The starting design is a 71-residue minibinder set against a cyclophilin TM1367-like domain-containing protein from Vulcanisaeta.

Target: MQLSGDFRVMNVKGTDYKGIVRLEMSSESGVSLALEYPRDVIGVDIKQGDNVKVSISNEKDPNYASNWDVYMNGVVYYVGGNIIKISIGGLIMDVNNFKNDVKVGEKVYIGLKVLK

Starting design: QNLSRYAIDGNFEINLEKYPQVTLKFTRDGEVVALLPVRVGDTKEEVLEFAKKRAKEIKREFPEIEYEIEV

The binder's second strand lays Leu36 against the target's Val75, Tyr77 and Ser87, while the backbone just beyond it hydrogen-bonds to the target loop at Gly89 and Gly90. The binder's first helix runs past the target's Tyr17, Ile92 and Tyr77, forming salt bridges to target Glu36 and Lys85, and its N-terminal loop reaches the target's Pro38, Val41 and Ala65. All structures and outcomes here are computed from models of the interface, not measured.

## Step 1: R54Y

What is the expected binding outcome of R54Y?

Prediction: Probably much diminished binding. From the binder's first helix, Arg54 forms a salt bridge with target Glu36, hydrogen-bonds to the backbone of target Gly90 and rests against target Ile92. With tyrosine, the model cannot place the binder reliably. Arginine's combination of reach and positive charge seems hard to replace, so it stays.

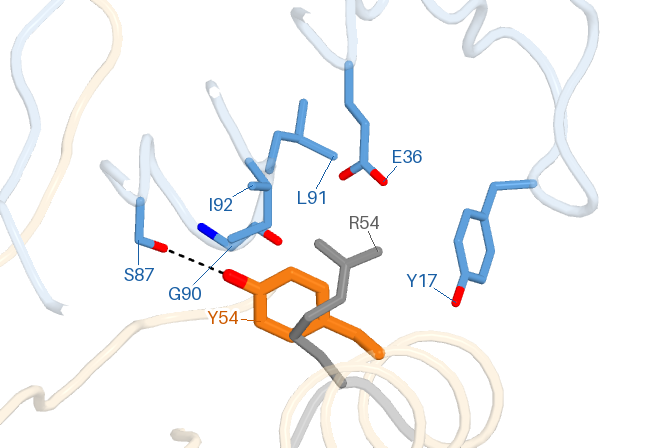
R54Y, with the old side chain gray, the new one orange and target residues, including Glu36, Gly90 and Ile92, blue. Here and below, any dashes link polar atoms that lie close in one sampled model; the description keeps to bonds found in a majority of the models.

## Step 2: A34Y

Should A34Y be avoided?

Prediction: Yes, modelled binding drops. Ala34, on the binder's second strand, only grazes the target's Tyr77 and Val104. The tyrosine variant has no dependable bound arrangement, so crowding by the large ring is only a plausible guess. Alanine is retained.

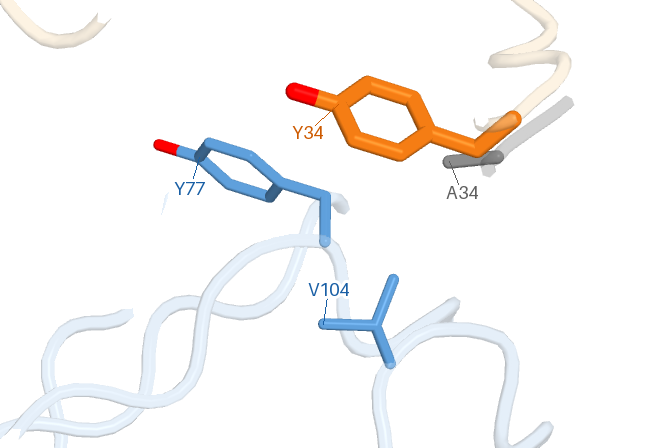
A34Y beside the target's Tyr77 and Val104.

## Step 3: L35V

Is L35V likely to make the binder stickier toward the target?

Prediction: No, computed binding is about the same. Either side chain at this strand position merely brushes target Val75. Binder Ala34 gains contact with target Tyr77, while binder Pro37 loses its backbone hydrogen bond to target Gly90. These shifts may offset each other, and the substitution is not kept.

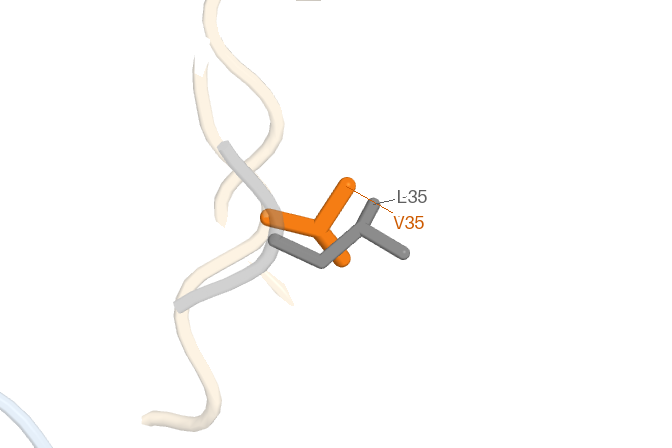
L35V, with no target residue near enough to be drawn.

## Step 4: F12G

True or false: the F12G variant would outperform the working design in binding the target.

Prediction: True, it is expected to outperform it by a wide margin. Phe12, in the binder's N-terminal loop, has no lasting contact with the target, and glycine only skims target Lys60. The gains lie nearby: binder Ile8 settles against target Tyr71 and Tyr109, and the backbone of binder Asp9 hydrogen-bonds to target Tyr64. Glycine's flexibility and lack of bulk may let the loop fit more closely. F12G enters the working design.

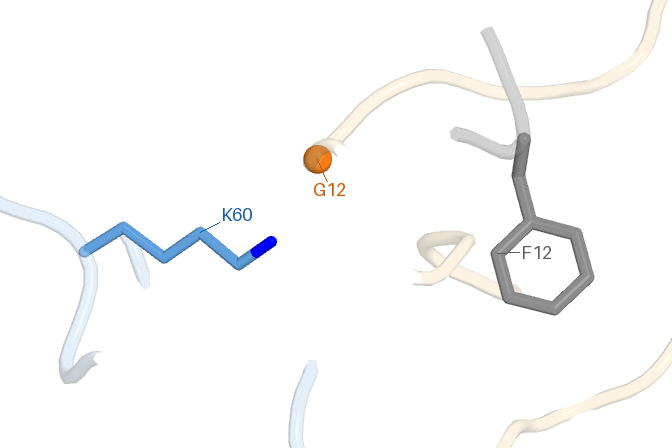
F12G near target Lys60, with the previous binder overlaid on the new pose.

## Step 5: Y6M

What impact does Y6M have on binding strength?

Prediction: Computed binding strength decreases sharply. In the working design, Tyr6 of the same loop lies against the target's Pro38 and Leu91. Methionine finds no stable contact, and the contacts just gained by binder Ile8 and Asp9 disappear. The rigid ring may anchor the loop in a way a flexible chain cannot. Tyrosine stays.

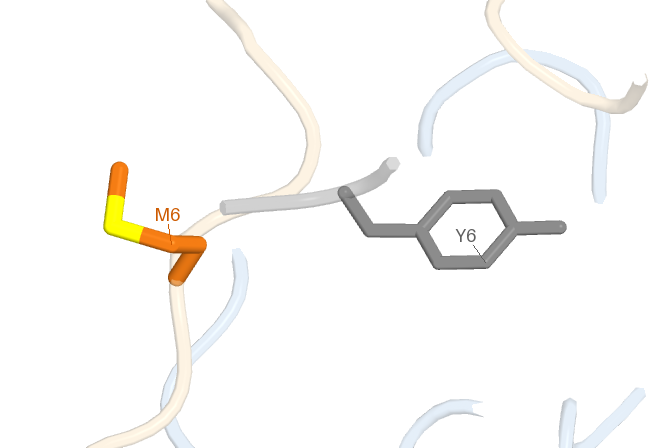
Y6M, with the previous binder overlaid on the new pose and no target residue near enough to be drawn.

## Step 6: K53Y

What binding outcome should we expect from K53Y?

Prediction: Probably diminished binding, by the model's estimate. Lysine and tyrosine both lean on target Tyr17 from the first helix, but binder Val40 loses contact with target Gly90. Removing a positive charge near target Asp16 might also matter, though the contacts do not establish this. Lysine is retained.

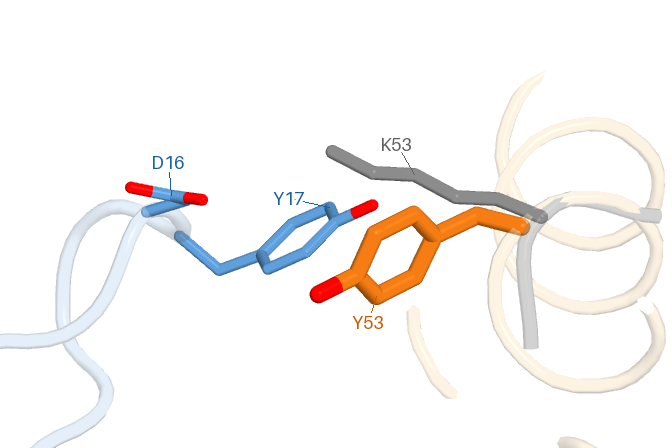
K53Y beside the target's Asp16 and Tyr17.

## Step 7: L36V

Should L36V be avoided?

Prediction: Yes, predicted binding drops steeply. Leu36 extends from the binder's second strand onto the target's Val75, Tyr77 and Ser87. Valine is also hydrophobic but is shorter and scarcely reaches them, which probably explains the loss. A new backbone hydrogen bond from binder Gly10 to target Tyr64 does not compensate, and leucine stays.

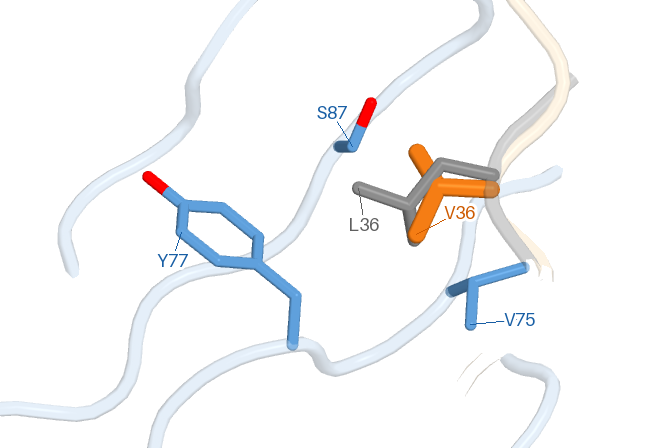
L36V with the target's Val75, Tyr77 and Ser87.

## Step 8: F26L

Is F26L likely to make the binder stickier?

Prediction: Yes, it is modelled as stickier. Phe26, on the binder's first strand, makes only glancing contact with target Tyr77, whereas leucine sits properly against it. The smaller, branched side chain apparently fits beside that ring better than a second ring does. F26L joins F12G in the working design.

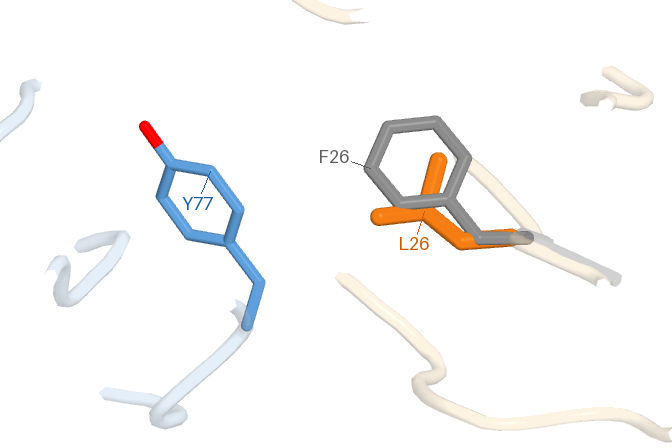
F26L beside target Tyr77.

## Step 9: G10A

True or false: G10A would outperform the working design.

Prediction: False, the two are expected to roughly tie. The backbone of binder Gly10 now hydrogen-bonds to target Tyr64. Alanine leaves only a light touch there, and binder Ile8 loses contact with target Asn73. The contacts do not explain why these losses cost so little. Glycine remains.

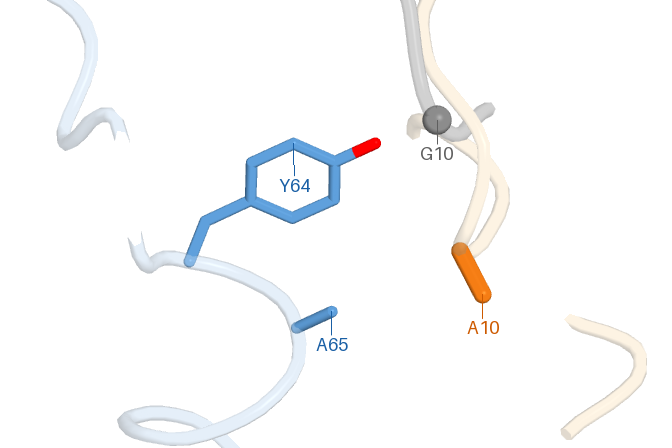
G10A near target Tyr64 and Ala65, with the previous binder overlaid on the new pose.

## Step 10: F62I

How does F62I affect binding strength?

Prediction: Modelled binding strength increases. Phe62, in the loop after the binder's first helix, rests on the target's Tyr78 and Lys85. Isoleucine keeps Tyr78 and trades Lys85 for target Tyr77, although binder Ile8 loses contact with target Asn73. It plausibly extends the hydrophobic cluster that binder Leu26, Leu36 and Ile58 form around Tyr77. The working design becomes F12G/F26L/F62I.

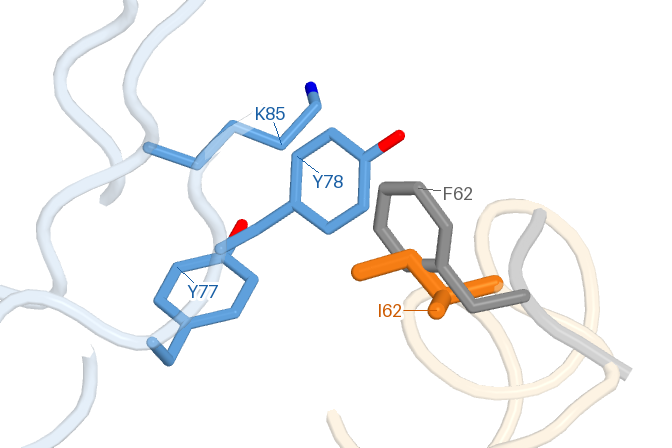
F62I with the target's Tyr77, Tyr78 and Lys85.

## Step 11: R39F

What is the expected binding outcome of R39F?

Prediction: Probably unchanged binding in the model. Binder Arg39, just past the second strand, hydrogen-bonds to target Gly89 backbone to backbone. Phenylalanine preserves that bond and adds packing against the same glycine. Elsewhere, binder Ile8 regains target Asn73, while binder Gly10 loses its bond to target Tyr64. The backbone seems to matter more here than the side chain, and arginine stays.

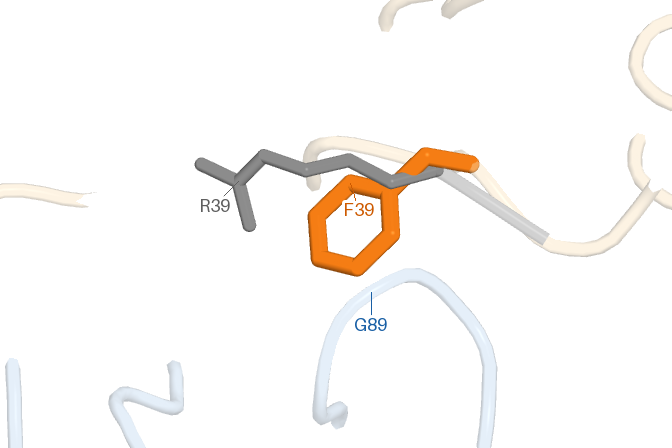
R39F beside target Gly89.

## Step 12: A34R

Is A34R a substitution to avoid?

Prediction: Yes, computed binding falls a long way. Where alanine lightly touches the target, arginine presses on target Val75 and Gly105. Binder Asn2 gains a hydrogen bond to the backbone of target Val41, and binder Lys53 a salt bridge to target Asp16, but binder Ser4 and Val33 part from target Ile42 and Val104, respectively. Together with A34Y, this suggests there is little room for a large side chain. Alanine stays.

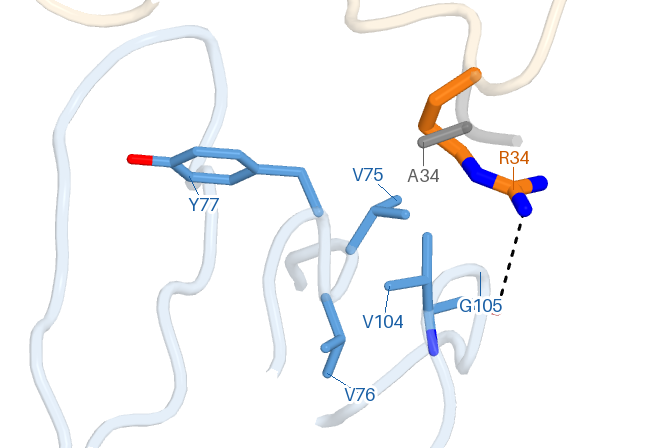
A34R among the target's Val75, Val76, Tyr77, Val104 and Gly105.

## Step 13: P37F

Would P37F make the binder stickier toward the target?

Prediction: No, it is expected to be less sticky. The backbone hydrogen bond between binder Pro37 and target Gly90 gives way to faint contact with target Gly89 and Gly90. Binder Tyr6 picks up target Ile88, but binder Ser4 leaves target Ile42 and binder Gly10 loses its bond to target Tyr64. Proline may hold the strand in a shape suited to the target loop, and it is retained.

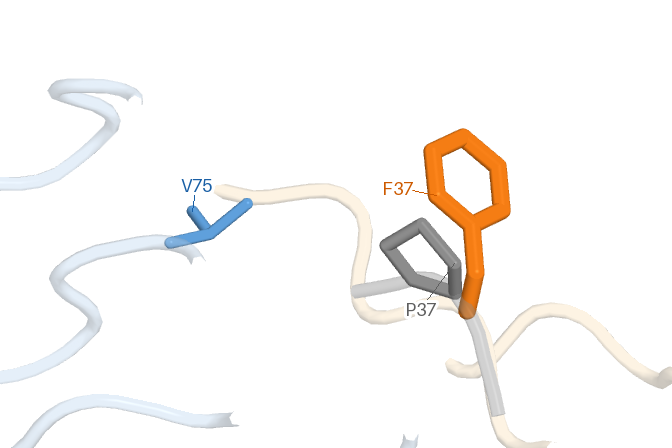
P37F near target Val75.

## Step 14: L36H

True or false: L36H would bind the target better than the working design.

Prediction: False, it is expected to underperform by far. Histidine contacts and hydrogen-bonds to target Ser87 but gives up leucine's packing against target Val75 and Tyr77. Binder Ser4 also loses target Ile42. The polar bond appears to be poor compensation for the lost hydrophobic contact, so leucine remains.

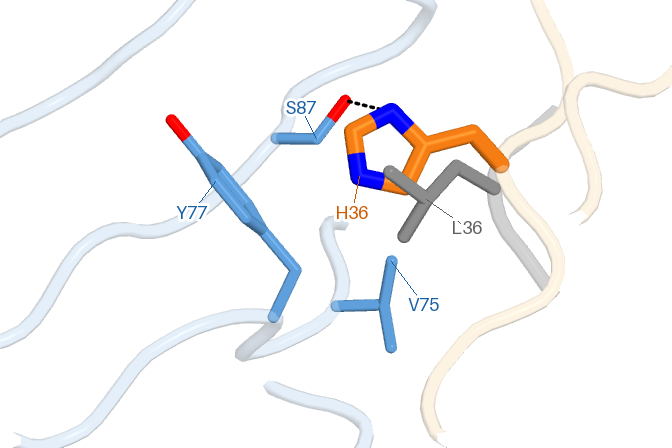
L36H with the target's Val75, Tyr77 and Ser87.

## Step 15: L36Q

What does L36Q do to binding strength?

Prediction: Modelled binding strength decreases greatly. Glutamine keeps target Val75 and Ser87 and reaches target Gly89, but no longer lies against target Tyr77. Binder Ser4 and Gly10 also lose their links to target Ile42 and Tyr64. Valine, histidine and glutamine all give up close contact with Tyr77, suggesting that this site needs both the length and the nonpolar tip of leucine, which stays.

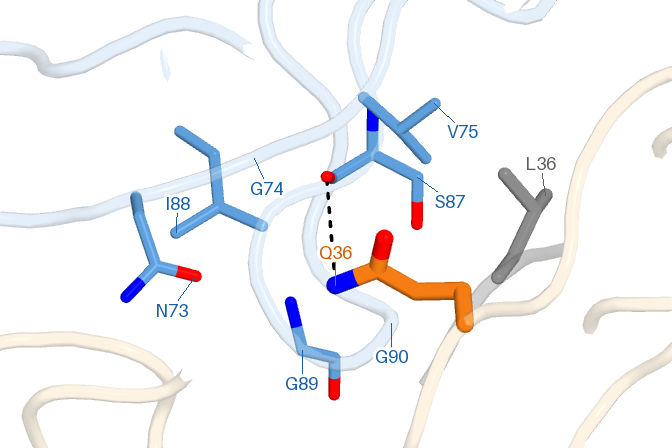
L36Q among target residues including Val75, Ser87 and Gly89.

## Step 16: D9N

What outcome should we expect from D9N?

Prediction: Probably no real change in computed binding. In the working design, the binder's loop residue Asp9 only brushes target Tyr64. Asparagine holds no consistent contact, and binder Ser4 loses target Ile42. The negative charge seems to contribute little, and the substitution is not carried forward.

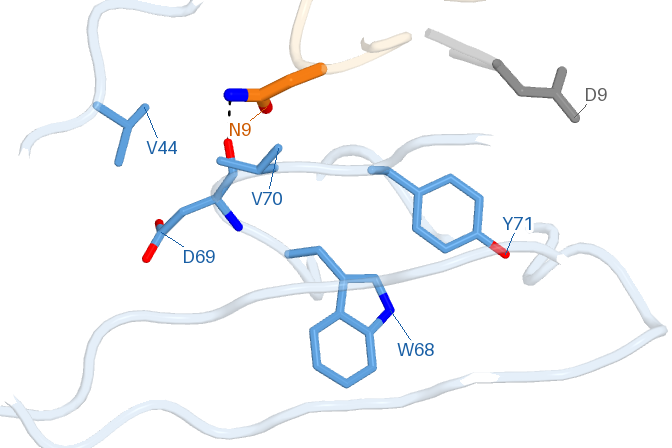
D9N near target residues including Val44, Asp69 and Tyr71, with the previous binder overlaid on the new pose.

## Step 17: V40A

Should V40A be avoided?

Prediction: Not necessarily; it is modelled as about neutral. Binder Val40, in the loop after the second strand, rests on target Leu91, while alanine hardly reaches that residue or target Gly89. Binder Ser4 loses target Ile42, but binder Phe50 gains contact with Leu91, perhaps covering for the smaller side chain. Valine is kept.

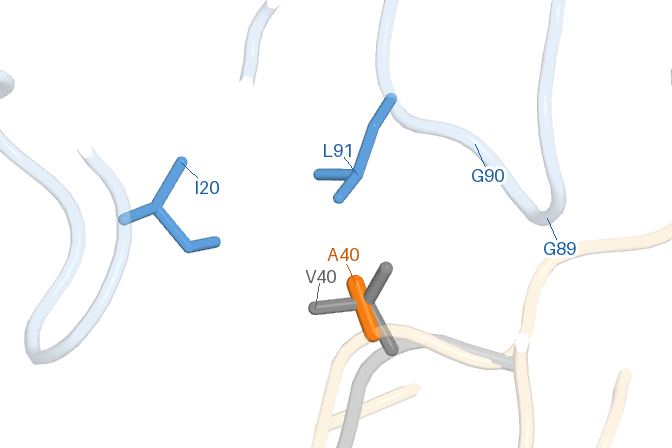
V40A with the target's Ile20, Gly89, Gly90 and Leu91.

## Step 18: G10N

Is G10N likely to make the binder stickier?

Prediction: No, expected binding is essentially unchanged. Asparagine loses glycine's backbone hydrogen bond to target Tyr64 and finds no lasting replacement. As with G10A, the inference is that this bond adds little overall. Glycine stays.

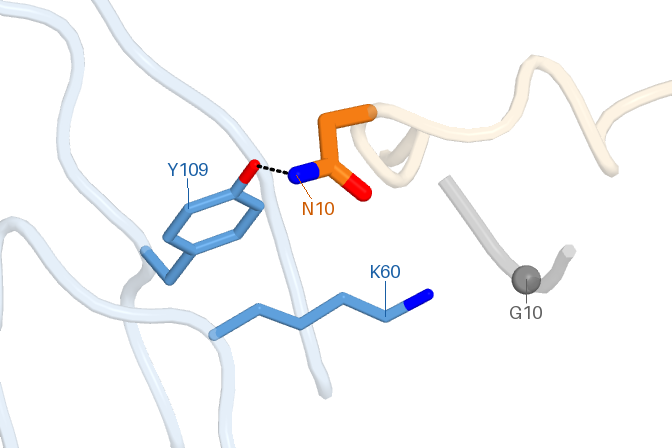
G10N near target Lys60 and Tyr109, with the previous binder overlaid on the new pose.

## Step 19: I58R

True or false: I58R would outperform the working design.

Prediction: False, it is expected to underperform. Ile58 meets target Tyr77 from the binder's first helix. Arginine keeps that contact and adds a hydrogen bond to the tyrosine, so the contacts alone do not explain the decline. Placing a charge in a hydrophobic cluster may cost more than the bond returns. Isoleucine is retained.

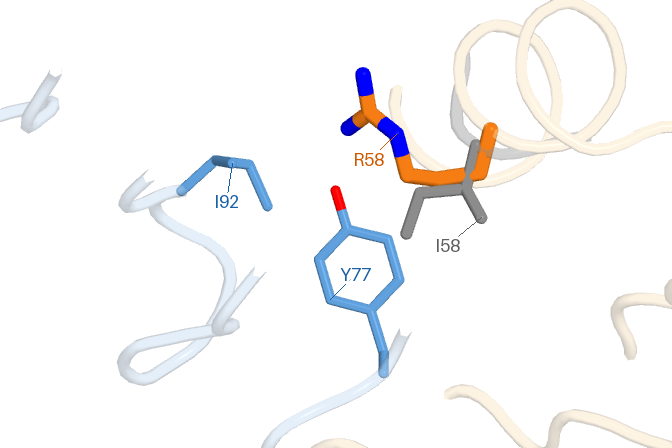
I58R beside the target's Tyr77 and Ile92.

## What this target wants

The best design of the series is F12G/F26L/F62I. Its interface is modelled with confidence, and its predicted binding is far better than that of the starting design.

Final design: QNLSRYAIDGNGEINLEKYPQVTLKLTRDGEVVALLPVRVGDTKEEVLEFAKKRAKEIKREIPEIEYEIEV

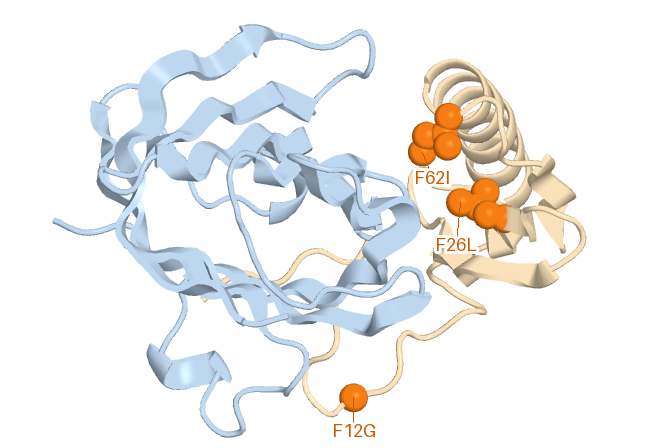
The whole final complex, with the target pale blue, the binder pale orange and the F12G/F26L/F62I positions as orange spheres.

The predictions favor branched, nonpolar side chains around target Tyr77: leucine at binder positions 26 and 36, and isoleucine at 58 and 62. Position 36 is especially demanding, since every shorter or more polar replacement tried is heavily penalized. On the binder's helix, they favor Arg54, which pairs with target Glu36, and lysine over tyrosine at 53. Along the target's Gly89 and Gly90, they favor backbone pairing, with proline preferred to phenylalanine at binder position 37. In the binder's N-terminal loop, they favor the aromatic Tyr6 together with glycine at 12.

Binder positions 9, 10, 35, 39 and 40 tolerate the substitutions tried, with no clear predicted gain. The things to avoid are bulk at binder positions 12 and 34, loss of the ring at 6 or the arginine at 54, and polar or charged side chains at 36 and 58, even when they offer a new hydrogen bond.